Side-chain replacements in a minibinder against a spore coat protein U domain

The binder covers a surface of loops and neighboring strands on a spore coat protein U domain-containing protein from Enterobacteriaceae. Leucines, prolines and aromatic rings lie there among polar and acidic side chains.

Target sequence: MAIFTMLLSNKSISTTVQASFKISEHIFNGCQISQKKEIDFGNLSIAELVDKRPVAVGEIDVCCTPGVVIGVTLDGGKAASNNQRNMQTPDHKLLSYDIFFDPAYTLLWPPNLNHEYSEATSEPIAIPLYARLDTHNSIPKTGNYQDVINVTVKY

Starting binder, 65 residues: MLYGVVWKDELGWSVLVYEADPAHPLKPDMKSGPKLLPFKTLEKVEEYLEKLKEEHPDVEIIWLN

Predicted complex (target, then binder):
Amino acid sequence: MAIFTMLLSNKSISTTVQASFKISEHIFNGCQISQKKEIDFGNLSIAELVDKRPVAVGEIDVCCTPGVVIGVTLDGGKAASNNQRNMQTPDHKLLSYDIFFDPAYTLLWPPNLNHEYSEATSEPIAIPLYARLDTHNSIPKTGNYQDVINVTVKY
Amino acid sequence: MLYGVVWKDELGWSVLVYEADPAHPLKPDMKSGPKLLPFKTLEKVEEYLEKLKEEHPDVEIIWLN
């Protein structure tokens, strides 16, 4: 079992929101997991948040002993409520987001859903993470929003 | 109900096979054990989908994008 912990980018002058994820690389019996790209929404203005649903794409790579079937699970992060993922500021303001399987942001990847990949090979399995913010039609407070998601690989 | 959802990104083709409530077909059931299958070409996807339909005649195929 391999567990990654995503942790936040540095603090900068913020207009509204900065969110990013960091995954620690783990070496487990026959699997290696690395983060190729953090999920980072960047600095966003209030107008961008209310007029658009900002997106960000991350990627992890998983390389396991060929022939094993692996399962991948994403948790809900540090501030989830009722299976809704949330980023939060240090003073606990919330900004909701979702992770999707697909680049059109239509097929939801729920927290704690265990799913299997059919086959491992000698080539890494690239796992894109398609994230999208959801303000729920409210204007979020300005601040630096972050979350930490644990990625678990089972085999 | 069983779904096979297909999409393409810059890494290739993907098919996710899972069960979901027909009222919310794009929210996979937590208990279904979804299976994600990568393919390099559309032809391979179509081969897999034909096999899937033979094994599960009631499956619904959804193409994203």

The structures and binding effects described here all come from computation, and none has been measured. Each design is made from the best design so far and compared with it. Replacements are always in the binder, and residues numbered above 100 are always the target's.

1. Problem: How does Trp7Ser/Leu26Phe compare with the start? Solution: It underperforms in silico. In the start, Trp7 on the binder's first strand rests against target Phe101, Asp102 and Pro103, while loop residue Leu26 meets Leu107. The variant cannot be placed reliably on the target. Losing the broad indole ring is a plausible cause, but either replacement could be responsible.

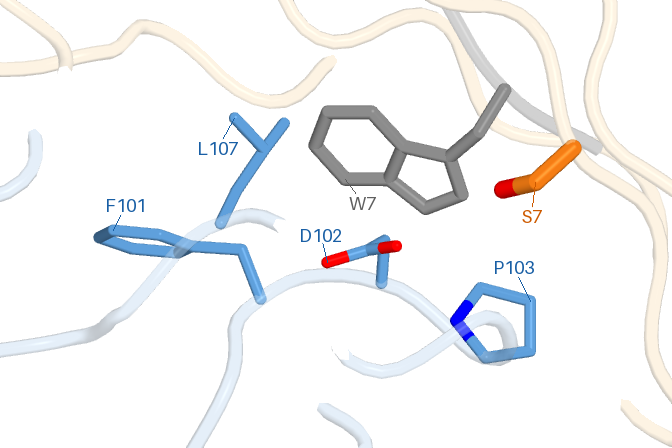
Trp7Ser, with the old side chain gray, the new one orange, and target Phe101, Asp102, Pro103 and Leu107 blue. Throughout, dashed lines are the polar contacts of just the one model drawn; the text counts only contacts that most of the models share.

2. Problem: What does Trp13Tyr do on the second strand? Solution: Predicted binding is about the same, and the start is retained. Neither aromatic side chain makes lasting contact with the target, which probably explains the indifference.

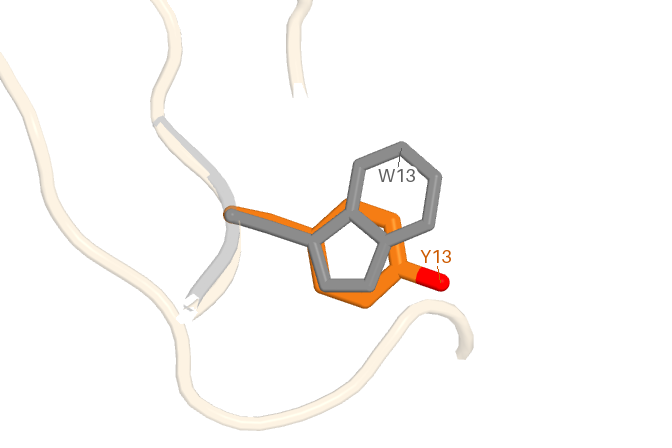
Trp13Tyr, with no target residue near enough to draw.

3. Problem: How do the loop replacements Met30Pro/Asn65Asp fare? Solution: The pair is computed to be highly favorable and is carried forward. Met30 touches target Pro110, Asn112 and Leu113; proline gives up Asn112, while nearby binder Lys27 gains Leu108 and Pro28 gains Pro110. Asp65 loses asparagine's faint contact with Pro103 and Ala104. Proline may stiffen the loop in a shape that fits this nonpolar patch, although its share of the gain cannot be separated from aspartate's.

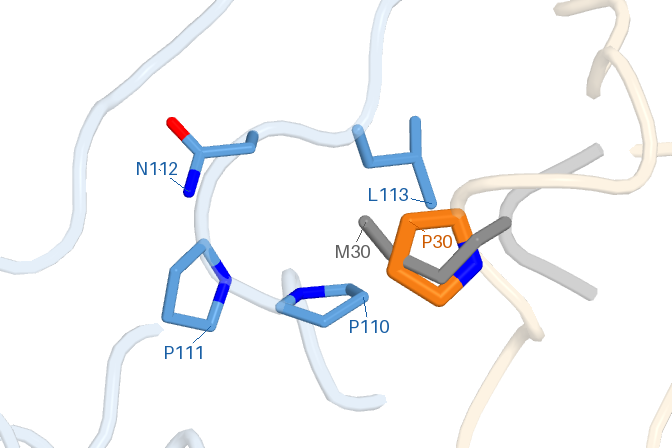
Met30Pro beside target Pro110, Pro111, Asn112 and Leu113.

4. Problem: What follows from Leu26Gly/Pro34Glu? Solution: This design is expected to be a much weaker binder. Leu26 lies against target Thr106 and Leu107, and Pro34 against Leu113; their backbones hydrogen-bond to those of Leu108 and Glu116, respectively. No dependable bound arrangement emerges afterward. Both replacements remove nonpolar surface and add flexibility, so either might unsettle these loop attachments.

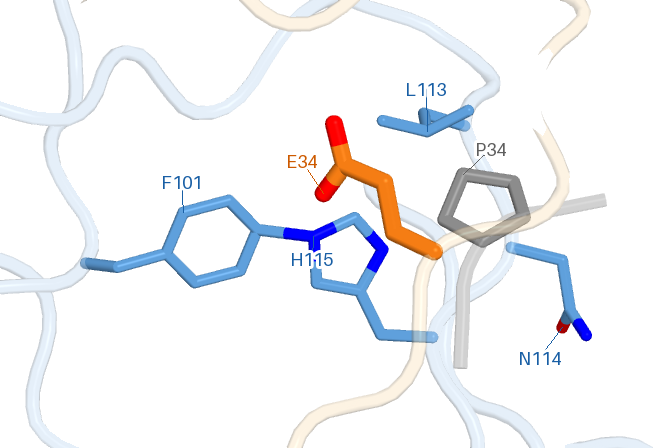
Pro34Glu with target Phe101, Leu113, Asn114 and His115.

5. Problem: What is the effect of Leu11His, in the loop after the first strand? Solution: It outperforms the best design so far in silico and is kept. Histidine preserves leucine's packing against target Ala126 and Pro128 and adds a hydrogen bond to target Glu59. Hydrogen bonds also appear from binder Trp7 to the Phe101 backbone and from Asp9 to Tyr130. A ring that both packs and bonds seems to suit this spot, even though binder Glu10 now sits near the like charge of target Glu59.

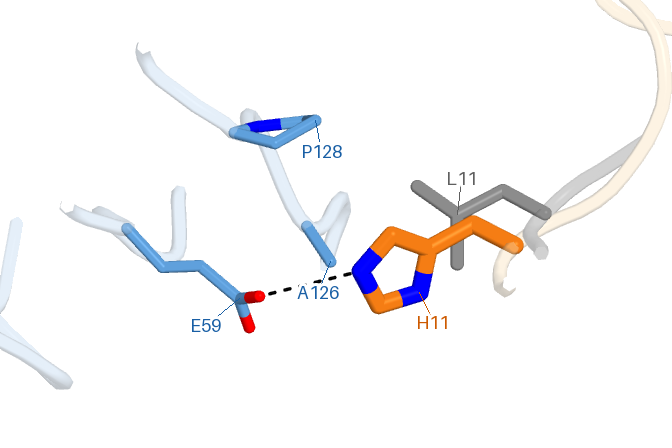
Leu11His among target Glu59, Ala126 and Pro128.

6. Problem: Does Asp65Trp matter at the binder's C-terminus? Solution: The replacement is expected to hurt. Aspartate and tryptophan both merely graze target Ala104, so the contacts leave the decline unexplained.

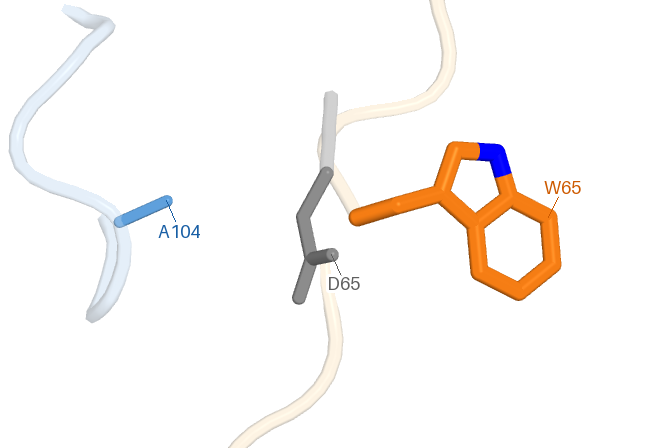
Asp65Trp near target Ala104.

7. Problem: How does Pro34Leu compare? Solution: It is computed to be roughly neutral, and proline stays. Both residues contact target Leu113 and His115 and form the backbone hydrogen bond with Glu116. This loop position apparently accepts another nonpolar side chain without needing proline's ring.

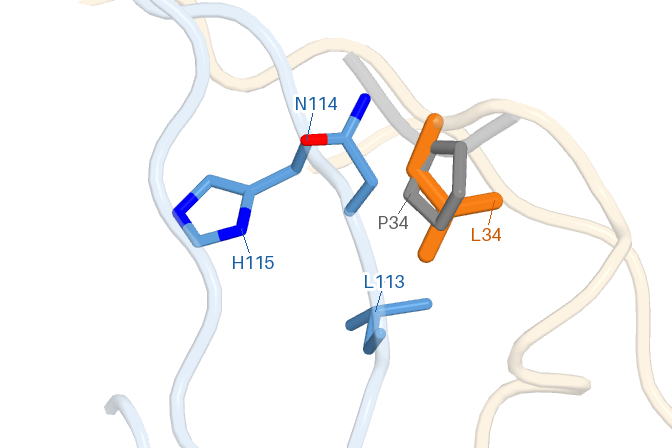
Pro34Leu alongside target Leu113, Asn114 and His115.

8. Problem: What happens with Asp9Phe? Solution: A weaker binder is expected. In its loop, Asp9 touches target Pro103 and hydrogen-bonds to Tyr130. Phenylalanine keeps Pro103 and reaches Pro128 but cannot make that bond. Meanwhile, binder His11 loses Pro128 and Trp7 loses its bond to Phe101, suggesting that the large ring gains contact at its neighbors' expense.

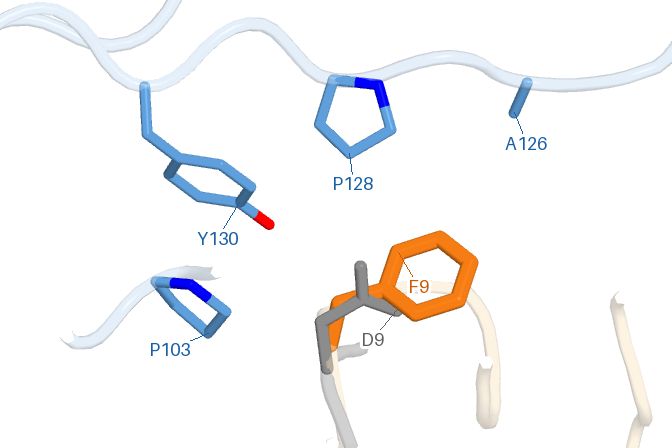
Asp9Phe with target Pro103, Ala126, Pro128 and Tyr130.

9. Problem: How does Leu36Gln fare on the third strand? Solution: It is computed to be unfavorable. Leucine sits against the rings of target Phe101, His115 and Tyr117. Glutamine retains the backbone pairing with Glu116 and Ser118 and adds a hydrogen bond to His115, but loses Phe101. The new bond probably fails to repay the cost of stripping water from an amide in this aromatic setting.

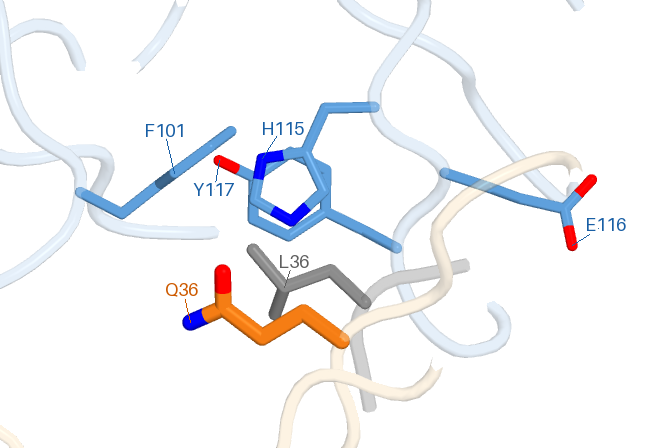
Leu36Gln among target Phe101, His115, Glu116 and Tyr117.

10. Problem: What comes of Trp7Phe/Leu26Thr? Solution: The pair underperforms in silico. Phe7 still covers target Phe101, Asp102 and Leu107 and adds Pro103, but lacks the indole NH that bonds to the Phe101 backbone. Thr26 keeps Thr106 and the backbone bond with Leu108, yet loses Leu107, as does binder Pro28. The missing hydrogen bond, the altered packing around Leu107, or both may account for the result.

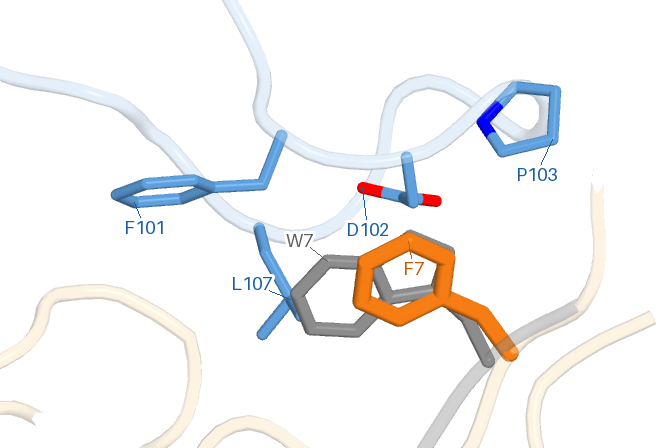
Trp7Phe beside target Phe101, Asp102, Pro103 and Leu107.

11. Problem: Where does Lys8Met/Pro28Arg rank? Solution: It is computed to be strongly unfavorable. Position 8, on the first strand, only brushes target Pro103 with either side chain. Loop residue Pro28 nestles among Leu107, Pro110 and Leu113, whereas arginine holds only Leu113, and the hydrogen bonds from binder Trp7 and Leu26 disappear. A long charged side chain likely fits this nonpolar patch poorly, though Met8 may contribute.

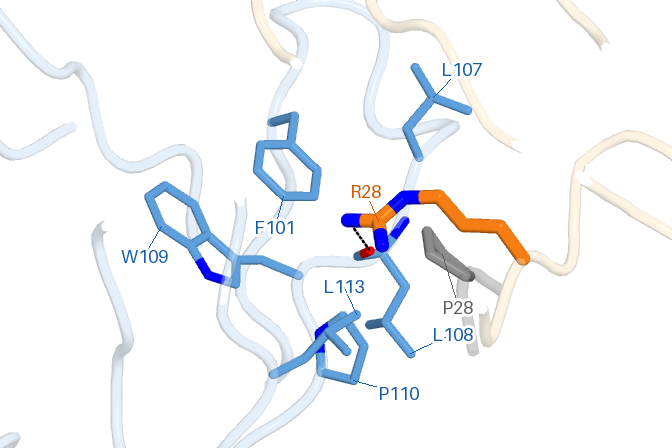
Pro28Arg with target Phe101, Leu107, Leu108, Trp109, Pro110 and Leu113.

12. Problem: What does Asp9Gly do? Solution: Glycine is expected to hurt. The hydrogen bond to target Tyr130 goes, and contact with Pro103 becomes marginal. Binder Trp7 and His11 also lose their bonds to target Phe101 and Glu59. Together with Asp9Phe, this suggests that aspartate helps position the surrounding loop in a way that neither a bulky ring nor a flexible glycine reproduces.

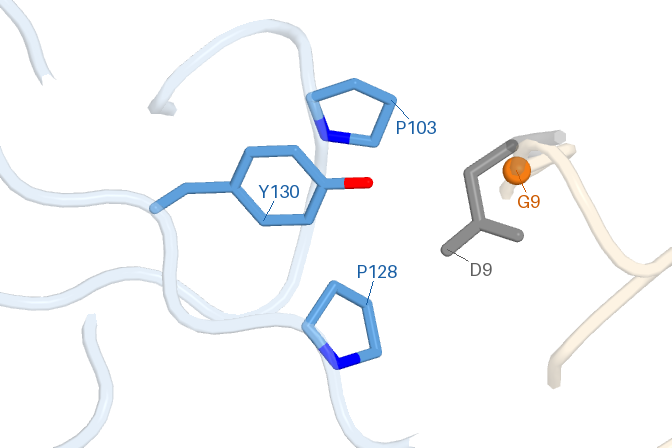
Asp9Gly near target Pro103, Pro128 and Tyr130.

13. Problem: How does Leu37Val fare on the third strand? Solution: The design is expected to be a stronger binder and becomes the best so far. Leucine scarcely reaches target Ser118, while valine settles against it, and binder Lys35 gains a salt bridge with Glu116. Valine's beta-branched side chain favors strand geometry and may steady this segment. The gain comes despite Asp9 losing its bond to Tyr130 and Leu36 losing Phe101, so neither contact appears indispensable.

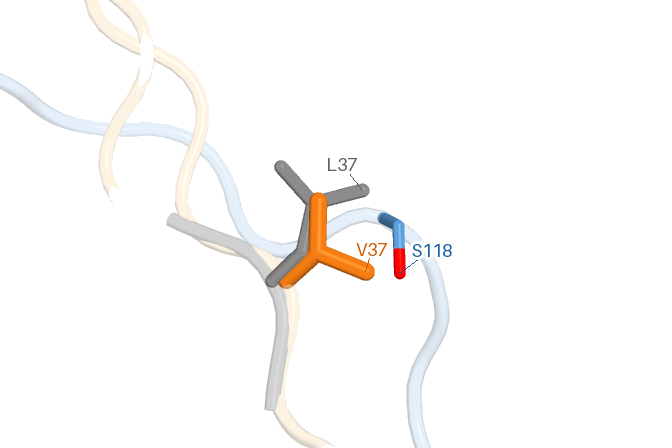
Leu37Val next to target Ser118.

14. Problem: What is the effect of Lys35Arg on the same strand? Solution: Arginine underperforms lysine in silico. The salt bridge with target Glu116 gives way to a glancing contact, although binder Leu36 regains Phe101. Both side chains are positive, so lysine's reach and smaller charged tip presumably fit better here.

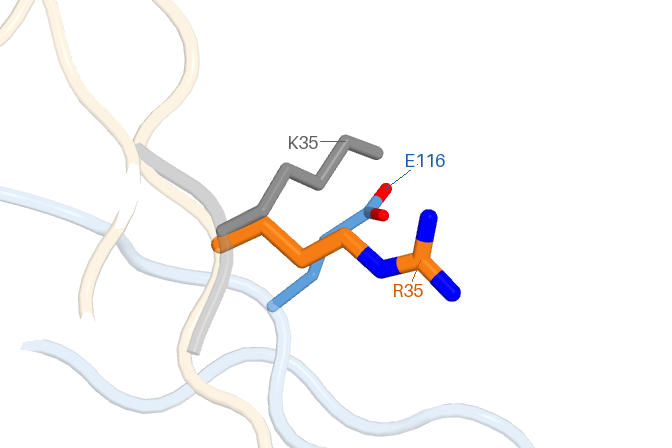
Lys35Arg beside target Glu116.

15. Problem: What follows from Thr41Asp? Solution: Little change in binding is predicted, and the replacement is not kept. This loop position has no persistent target contact with either side chain. Binder Pro30 loses touch with Pro110 at no evident cost.

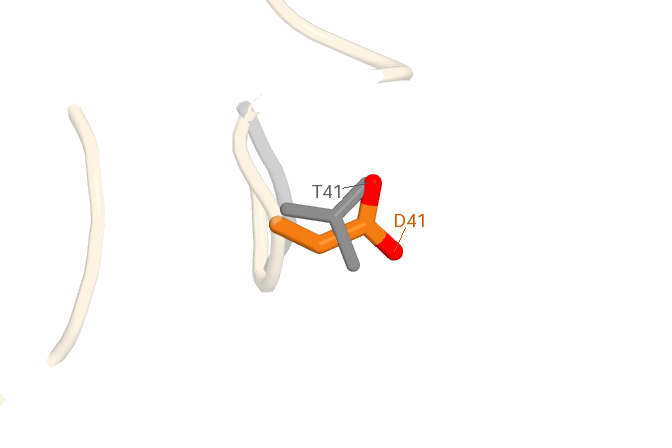
Thr41Asp, with no target residue close enough to show.

16. Problem: How does Leu36Met/Asp65Ile compare? Solution: It underperforms by a wide margin in silico. Methionine keeps leucine's backbone bonds and its packing against target His115 and Tyr117, and adds Phe101; Ile65 loses a faint contact with Ala104. Elsewhere, the salt bridge from binder Lys35 to Glu116 disappears, while Asp9 regains its bond to Tyr130. These mixed shifts do not readily explain so large a decline, and neither replacement can be blamed alone.

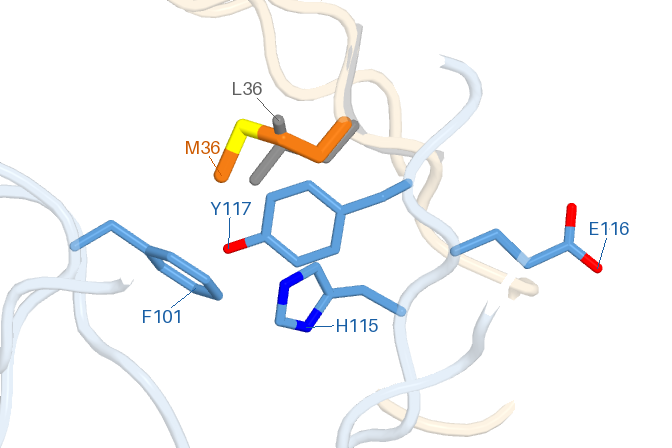
Leu36Met with target Phe101, His115, Glu116 and Tyr117.

17. Problem: What happens with Pro30Glu/Leu36Thr? Solution: The pair is expected to hurt greatly. Pro30 lies against target Pro110 and Leu113, whereas glutamate only skims Leu113. Thr36 retains leucine's contacts and adds a hydrogen bond to His115, while binder Trp7 loses Leu107 and its bond to Phe101. Each replacement brings a polar group to a site of nonpolar packing, so both may contribute.

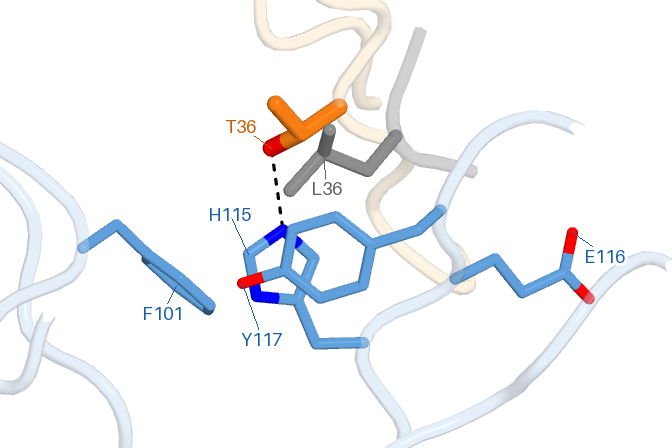
Leu36Thr beside target Phe101, His115, Glu116 and Tyr117.

18. Problem: Where does Pro28Ile rank? Solution: It is about level in silico, so proline remains. Isoleucine keeps target Leu107 and Leu113 but gives up Leu108 and Pro110, and binder Leu26 loses its backbone bond. New contacts from Leu36 to Phe101 and from Leu64 to Thr106 may compensate. Nonpolar character seems to matter more here than exact shape.

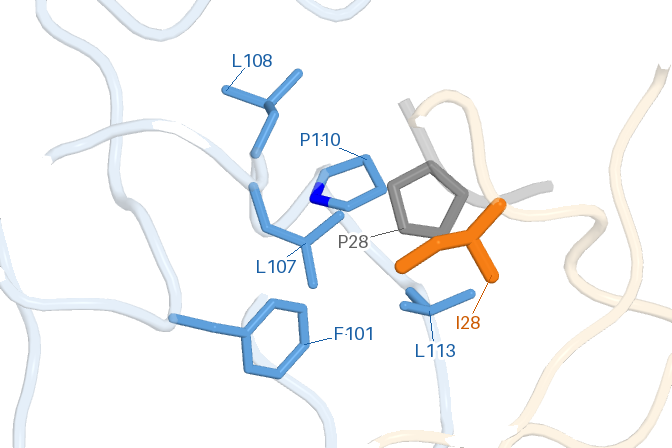
Pro28Ile among target Phe101, Leu107, Leu108, Pro110 and Leu113.

19. Problem: What does Leu36Glu do? Solution: A far weaker binder is expected. Glutamate preserves the backbone pairing and the contacts with target His115 and Tyr117, and hydrogen-bonds to His115. However, binder Trp7 loses its bond to Phe101, His11 loses Pro128, and Leu16 loses Leu107. Burying a charge among these rings probably costs even more than burying glutamine's neutral amide.

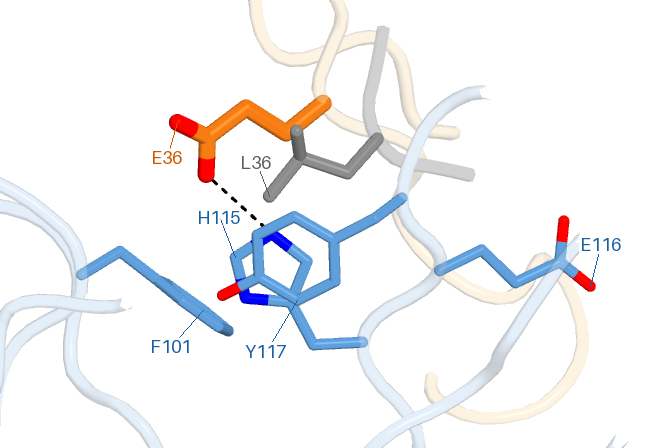
Leu36Glu with target Phe101, His115, Glu116 and Tyr117.

The best design overall is design 13, which carries Leu11His/Met30Pro/Leu37Val/Asn65Asp. It is expected to be a much stronger binder than the start, and its interface is modelled with confidence.

Final sequence: MLYGVVWKDEHGWSVLVYEADPAHPLKPDPKSGPKLVPFKTLEKVEEYLEKLKEEHPDVEIIWLD

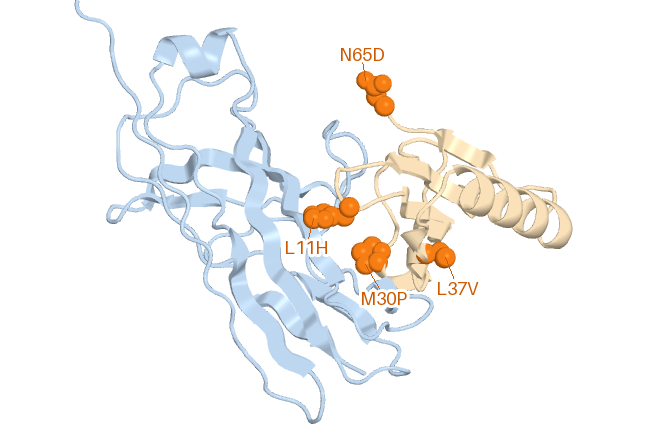
The whole final complex, with the target pale blue, the binder pale orange, and the side chains that differ from the start as orange spheres.

The predictions favor nonpolar cover for the target loop from Phe101 to Leu113. Binder Val5, Trp7, Leu16, Tyr18 and Leu26 gather around Leu107, with tryptophan also donating a hydrogen bond to the Phe101 backbone. Proline or isoleucine serves at position 28, and proline at 30. The evidence for positions 7, 26 and 30 comes only from paired replacements.

Along the target strand from His115 to Ser118, they favor backbone pairing supported by proline or leucine at 34, lysine at 35 facing Glu116, leucine at 36 and valine at 37. Near target Glu59, Pro128 and Tyr130, polar side chains are preferred: aspartate at 9 and histidine at 11.

The computed results argue against glutamine or glutamate at 36, even with an added hydrogen bond, and against glycine or phenylalanine at 9, arginine at 35 and tryptophan at 65. With less certainty, they also discourage shrinking residues 7 and 26 or placing charges at 28, 30 and 34.